The target is a carrier domain-containing protein from Jeotgalibacillus, and the sequence used here may represent just one of its domains. Its binding site is a largely helical surface where nonpolar side chains lie among acidic ones, with neighboring loops adding further contacts.

Target sequence: MKSAKELEQLVVKLIAETFERHQPEEIDVMSHLQDDLDLDSVMMLHLIVEMELATGLEIPDESLSVEKLQTVQSLVQLMEERQREGMK

The binder is a nanobody of 120 residues, starting from this sequence: EVQLVESGGGLVQAGGSLRLSCAASGFTVSTHLMTWYRQAPGKEREWVAAIYPRGITFYADSVKGRFTISRDNSKNTVYLQMNSLKPEDTAVYYCNVMIRGRRGGYEQYWGQGTQVTVSS

In silico complex, binder last:
């Protein structure tokens, strides 16, 4: 079980490593995935794949909407929710 | 070494169907996001469809309801079933994967492409 802060650090790390566009220090929870980080729809899907591989969590189909995933914080909150569901 | 080989393109009349294949080697398709792109002459390459490792599929609005991406993990191959084809679907179709390189970044791999031509 990862804390909210650990999940945030993981998401930031994955964005910086996956796309090599931003240093981790340039990314915070309020960064917009598309507007601030220049992630297009396919890059956002790729990021989610990496998050699933790194955590072992499965993101449900209905949550894989790029319209619902606006910010880094949105991703962190989604992963927190999935961790609680997996703990049941 | 990572390789992607597309096949199945050809000439078809509008309203017709084609099935494209992307045979992959050097990695496992079921653990990666596999995508199809297309490029018409003089235009930028555009995303068409993607299949998620768990089998969930995504489509560009212009092809929803007409195209289906699928895969056969035992053959390490991804497919694009194209139905109700229109002349505006004419393009070279490419499959694509992004794979994490040993230095931590991602490397994109493209196949050579397969031409699809839809006549009116």
């Amino acid at each position: 079980m990862k804390s909210a802060k650990e999940l945030e650090q993981l998401v930031v790390k994955l964005i910086a490593e996956t796309f090599e566009r931003h240093q981790p220090e340039e990314i915070d929870v309020m960064s917009h995935l598309q507007d601030d980080l220049d992630l297009d729809s396919v890059m956002m899907l790729h990021l989610i794949v990496e998050m699933e591989l790194a955590t072992g969590l499965e993101i449900p189909d209905e949550s894989l909407s790029v319209e619902k995933l606006q910010t880094v914080q949105s991703l962190v909150q989604l992963m927190e929710e999935r961790q609680r569901e997996g703990m049941k | 070494e990572v390789q992607l080989v597309e096949s199945g393109g050809g000439l078809v009349q509008a309203g017709g169907s084609l099935r494209l294949s992307c045979a992959a080697s050097g990695f496992t398709v079921s653990t990666h996001l596999m995508t199809w792109y297309r490029q018409a002459p003089g235009k930028e390459r555009e995303w068409v469809a993607a299949i998620y490792p768990r089998g969930i599929t995504f489509y560009a609005d212009s092809v929803k309801g007409r195209f289906t991406i699928s895969r056969d993990n035992s053959k390490n191959t991804v497919y694009l079933q194209m139905n109700s084809l229109k002349p505006e679907d004419t393009a070279v179709y490419y499959c694509n994967v992004m794979i994490r390189g040993r230095r931590g970044g991602y490397e994109q791999y493209w196949g050579q492409g397969t031409q699809v031509t839809v006549s009116s």

Residues are numbered sequentially along each chain, without an antibody numbering scheme. All structures and outcomes here are computed, so "better" and "poorer" reflect predictions rather than measured affinities.

In the starting model, the binder's L33 in CDR1 rests against target L45 and H46, and its framework residue W47 meets target V42. CDR2 reaches across target L45, V49 and E52 to the loop carrying E58, I59, D61 and L64. CDR3 contacts target E17, T18, E20, H46 and E50. Each mutant is made from the best design so far and compared with it, and its mutations are kept only if it does better.

The mutant F58L/Y106N is a poorer predicted binder than the starting design. Before the change, F58 in CDR2 lies against target L45 and L64, while Y106 in CDR3 contacts target T18, H46 and E50 and hydrogen bonds to E50. The mutant cannot be placed reliably on the target. Removing two aromatic rings probably costs packing surface, but their effects cannot be separated.

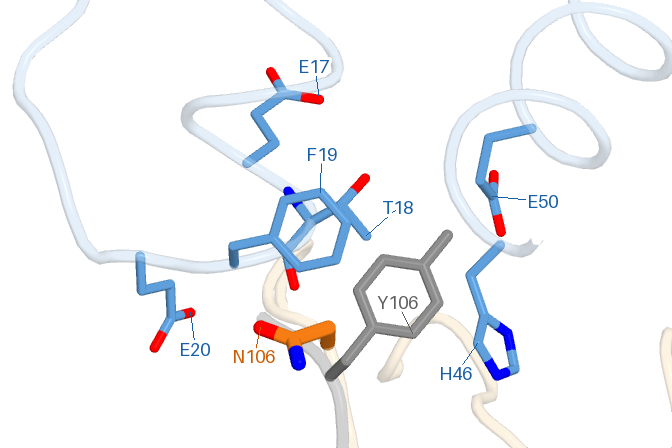
Y106N near target T18, H46 and E50, with the old side chain in gray, the new one in orange and target residues in blue. Only one of the repeated predictions is pictured each time, with dashes for its possible hydrogen bonds; the text follows the consensus of the predictions, so the two can differ.

L33F gives a poorer predicted binder. The leucine fits against target L45 and H46, whereas the phenylalanine mutant has no dependable binding geometry. The larger, more rigid side chain may be hard to accommodate in this version of the interface.

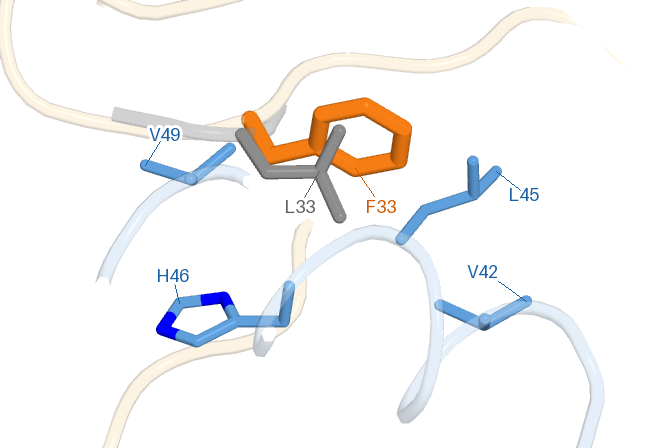
L33F beside target V42, L45, H46 and V49.

With G104Y in CDR3, predicted binding is about the same. The glycine only grazes target E17 and E20, and the tyrosine only grazes E20. The added ring appears to find little surface to bury.

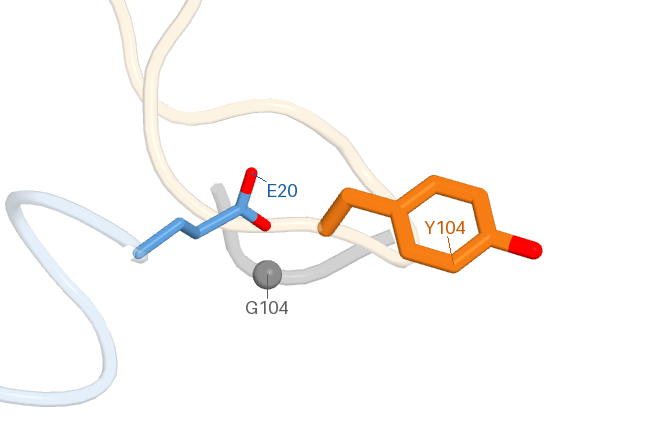
G104Y near target E20.

Y106F also leaves predicted binding essentially unchanged. Phenylalanine keeps the packing against target T18 and E50, but loses the H46 contact and, lacking a hydroxyl, the hydrogen bond to E50. The binder's R100 gains a salt bridge to that same glutamate, which may offset the loss.

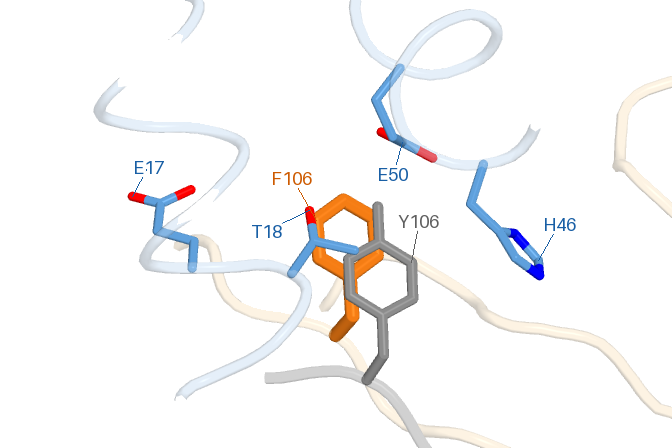
Y106F with target E17, T18, H46 and E50.

L33M/F58M is a poorer predicted binder. Both original residues touch target L45, with L33 also reaching target H46 and F58 reaching target L64. No convincing complex emerges for the mutant. Methionine is nonpolar but flexible, so the result suggests that shape matters at one or both positions.

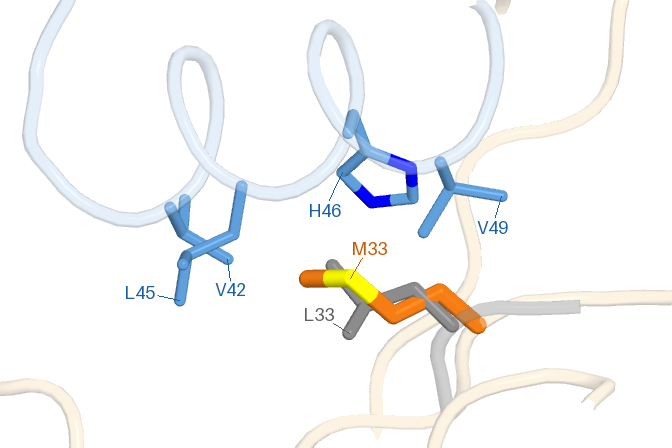
L33M beside target V42, L45, H46 and V49.

The pair P53M/R100Y makes a poorer predicted binder. P53 in CDR2 sits against target V49, and R100 in CDR3 forms a salt bridge with target E17; where their replacements lie is uncertain. Losing proline's restraint on the loop or losing a positive charge beside an acidic surface could each account for the decline.

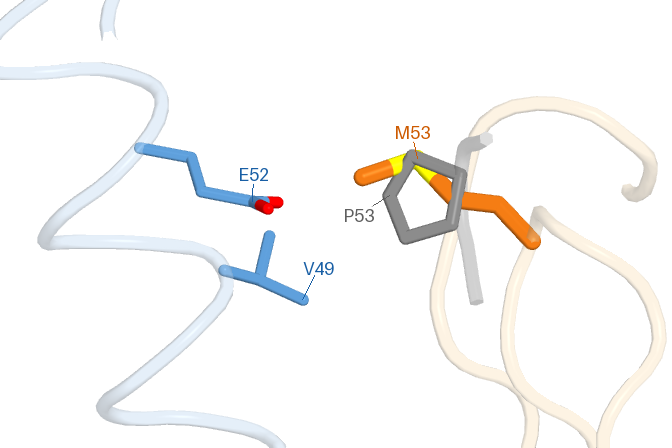
P53M near target V49 and E52.

I56S/Y106M is a better predicted binder, and both mutations are carried forward. In CDR2, I56 presses a nonpolar side chain against target D61, whereas serine offers that aspartate a hydrogen bond, a plausibly better match. M106 retains the tyrosine's packing against target T18 and E50, without its H46 contact or its hydrogen bond.

Other contacts adjust as well. The binder's R54 and R100 gain salt bridges to target D61 and E50, respectively, although R54 stops packing against target E58. The binder's Y52 exchanges packing against target E52 for L45. Improved pairing with the acidic residues may explain the gain, but neither mutation can be credited alone.

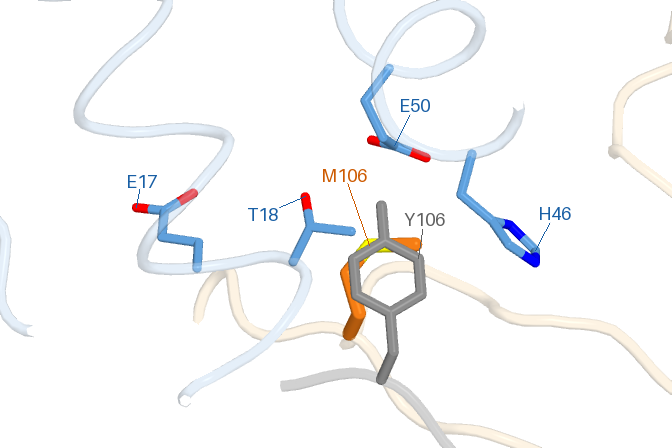
Y106M with target E17, T18, H46 and E50.

Against this new best design so far, T35R/Y52F is a far poorer predicted binder. T35 in CDR1 only brushes target V42, while Y52 lies on target L45, I48 and V49. The mutant has no trustworthy placement to inspect. A long, charged arginine near a nonpolar patch could be disruptive, but this pair does not distinguish that effect from loss of the tyrosine hydroxyl.

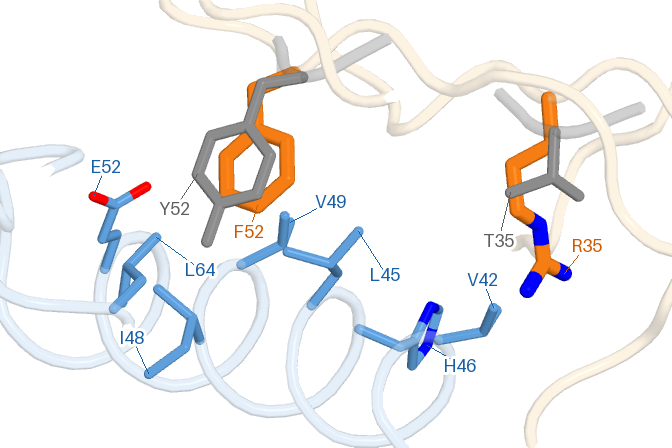
T35R and Y52F with target V42, L45, I48, V49 and E52.

T35L/M106W is a comparable predicted binder and is not kept. Leucine at 35 makes only glancing contact with target V42 and H46, little more than threonine does, and tryptophan at 106 meets target T18 and E50 just as methionine does. The binder's Y52 gains a hydrogen bond to the backbone of target L45, with no evident net benefit.

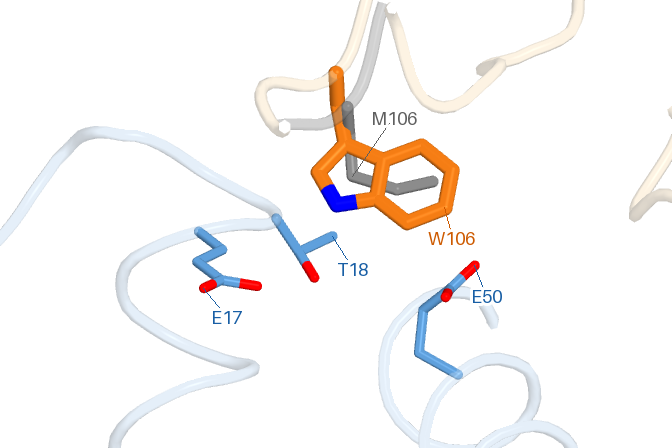
M106W beside target E17, T18 and E50.

T35W/N96S yields a poorer predicted binder. T35 scarcely reaches target V42, and N96 in CDR3 has no consistent target contact, yet the mutant no longer docks with confidence. Lost contacts do not explain this result. The tryptophan may crowd its neighbors, or the serine may alter support for CDR3.

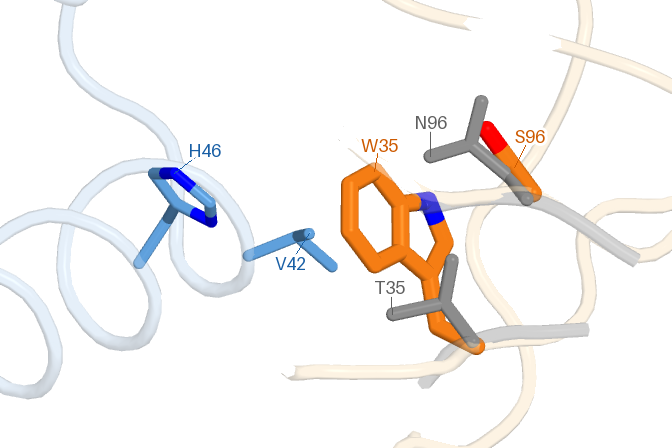
T35W and N96S with target V42 and H46.

Y52F alone produces a far better predicted binder and is carried forward. Phenylalanine keeps the tyrosine's contacts with target L45, I48 and V49 and adds target E52 and L64. The binder's R54 also gains packing against target E52 and E58. Burying a hydroxyl without a hydrogen-bond partner is costly, so removing it probably lets the ring settle into this mostly nonpolar patch. The result also points to T35R as the damaging change in T35R/Y52F.

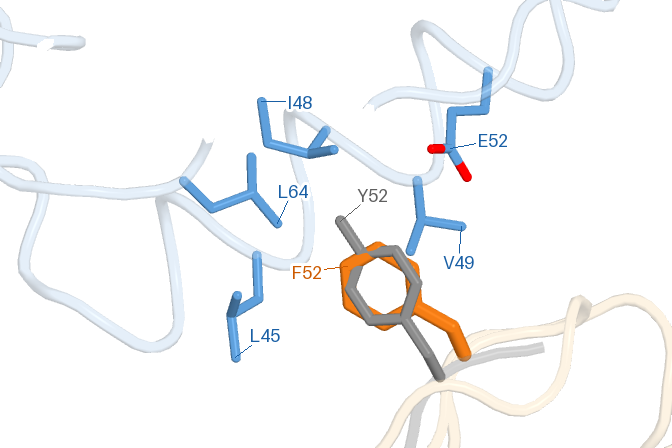
Y52F among target L45, I48, V49, E52 and L64.

G105F/M106Y is about level with the best design so far in predicted binding, and is not kept. F105 packs against target E17 and E20, which glycine only skims. Y106 adds target E17 and H46 to methionine's contacts with T18 and E50, and makes a hydrogen bond to E50 and a backbone hydrogen bond with E17. However, the binder's R100 loses its salt bridge to target E50 and comes close to the like charge of target K13. These gains and losses may cancel.

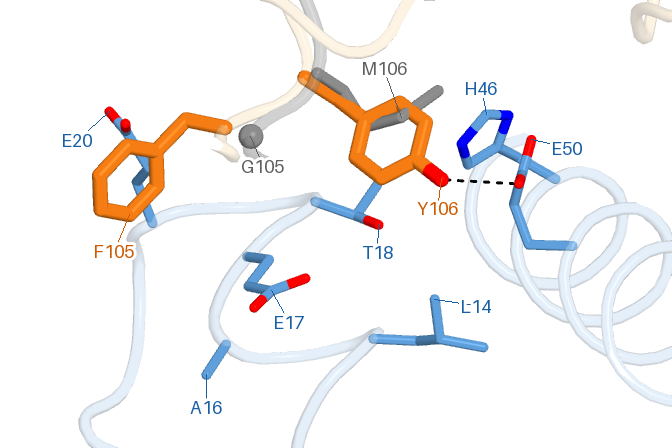
G105F and M106Y with target E17, T18, E20, H46 and E50.

R54N is a far poorer predicted binder. The arginine forms salt bridges with target E52 and D61, packs against E52 and E58, and hydrogen bonds to the backbone of target I59. With asparagine, no reliable complex is modelled. A short, neutral side chain presumably lacks both the reach and the charge to link these acidic groups.

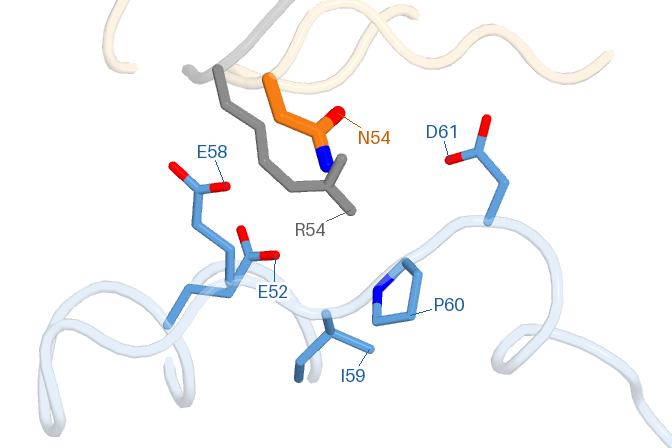
R54N near target E52, E58, I59 and D61.

Combining F52M/R54N gives a poorer predicted binder. Methionine holds on to target I48, V49 and L64 but loses the ring's contacts with L45 and E52. N54 makes only faint contact with target E52, I59 and D61, and the salt bridges are gone. The contacts do not explain why this pair suffers less than R54N alone.

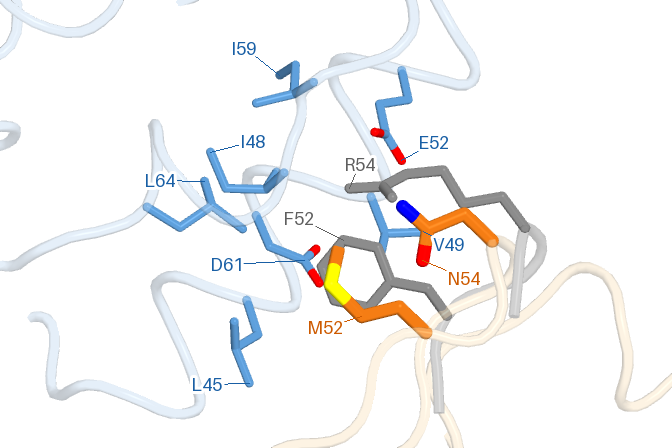
F52M and R54N with target L45, I48, V49, E52, D61 and L64.

T35S/F52S is also a poorer predicted binder. S35 gives up a marginal contact with target V42. S52 barely reaches target V49, leaving the rest of the phenylalanine's patch untouched, and the binder's R54 loses its packing against target E52. Loss of the ring is the likelier cause, although this mutant does not isolate it.

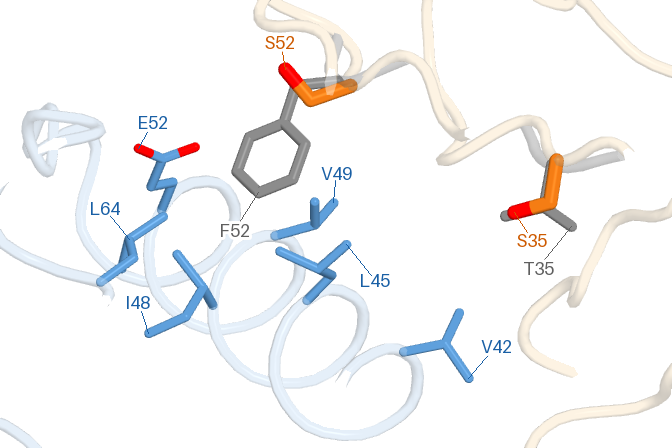
T35S and F52S with target V42, L45, I48, V49 and L64.

The single mutation F58I makes a far poorer predicted binder. Phenylalanine spans target L45, D61 and L64, while isoleucine reaches only L45. In CDR3, R100 also loses its salt bridge to target E17. Nonpolar character alone seems insufficient at position 58, where a broad ring can bridge the target's helix and loop.

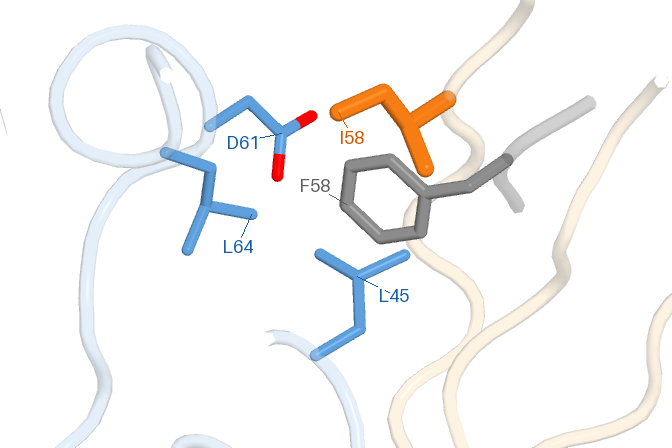
F58I beside target L45, D61 and L64.

With L33K/F52T, the design becomes a far poorer predicted binder. L33 and F52 together cover much of the target helix, both touching L45 and V49, and the mutant's position on the target is unresolved. Lysine brings a charge to this nonpolar surface and threonine offers much less area than a ring, so either could undermine the packing.

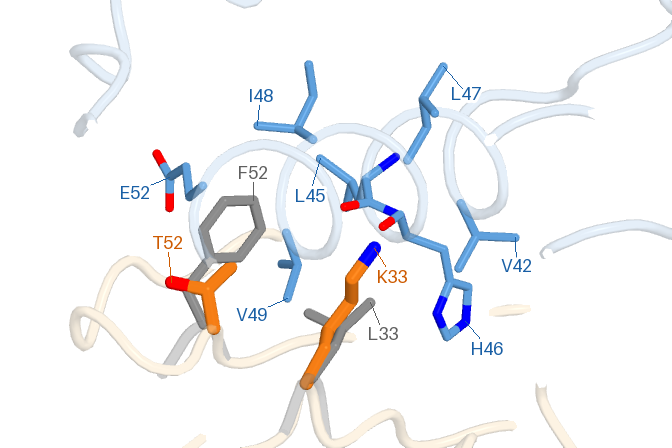
L33K and F52T, with the mutant laid onto the earlier design's pose, near target L45, H46, I48 and V49.

R54I/F58L is likewise a far poorer predicted binder. I54 loses the arginine's salt bridges and hydrogen bond and merely brushes target E52 and E58. L58 keeps target L64 but trades L45 and D61 for V66. The whole binder shifts: its W47 moves from target V42 to V66, and its F52 loses target L45 and E52. New hydrogen bonds from framework Y37 to target S41 and the backbone of V42 apparently cannot compensate.

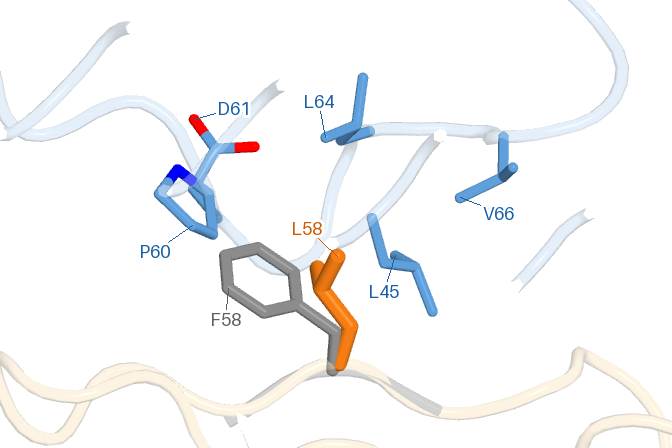
F58L, with the old binder laid onto the new pose, near target L45, D61, L64 and V66.

L33F/G101R is a better predicted binder, and both mutations are kept. F33 preserves the leucine's contacts with target L45, H46 and V49 and adds V42. In CDR3, R101 forms a salt bridge with target E20, where glycine has no steady contact. The binder's F52 gives up its packing against target E52. Since L33F alone is unfavorable in the starting design, either the intervening mutations help accommodate the ring or R101 makes up for its cost; the comparison cannot tell which.

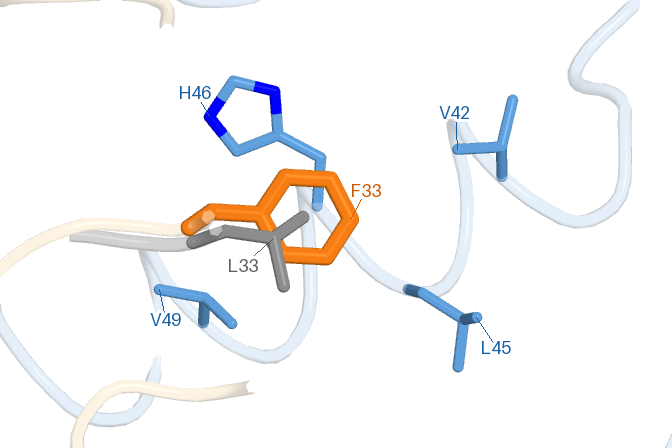
L33F with target V42, L45, H46 and V49.

The best design overall carries L33F/Y52F/I56S/G101R/Y106M. It is a far better predicted binder than the starting design, and its interface is modelled with confidence.

Final sequence: EVQLVESGGGLVQAGGSLRLSCAASGFTVSTHFMTWYRQAPGKEREWVAAIFPRGSTFYADSVKGRFTISRDNSKNTVYLQMNSLKPEDTAVYYCNVMIRRRRGGMEQYWGQGTQVTVSS

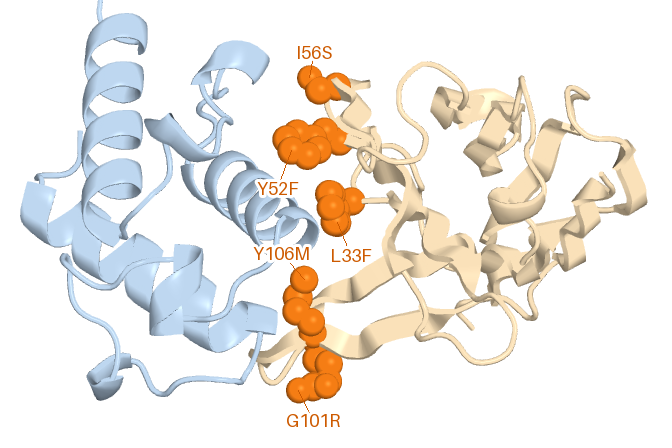
The whole final complex, with the target in pale blue, the binder in pale orange and side chains that differ from the start as orange spheres.

The predictions favor a binder that covers the target's nonpolar patch of V42, L45, I48, V49 and L64 with broad hydrophobic side chains. The binder's F52 and F58 have the clearest support: phenylalanine does far better than tyrosine at 52 and than isoleucine at 58. Its W47, P53, M98 and a nonpolar residue at 33 complete the packing along the helix, with phenylalanine at 33 favored only in company with other mutations.

Around that patch, the predictions favor positive charges and hydrogen-bond donors facing the target's acids. The binder's R54 is central, linking target E52, D61 and the backbone of I59. In the best design, S56 also pairs with target D61, R100 with target E17 and E50, and R101 with target E20, although their separate contributions are untested. Binder position 106 is more tolerant, accepting methionine or an aromatic residue against target T18.

The changes to avoid, by these predictions, are replacing R54 with a shorter neutral residue, giving up the rings at 52 and 58, and probably putting a charge or a very bulky side chain at 35. Adding aromatic bulk at binder positions 104 and 105 brings no predicted gain in the mutants tested, even when it creates new contacts.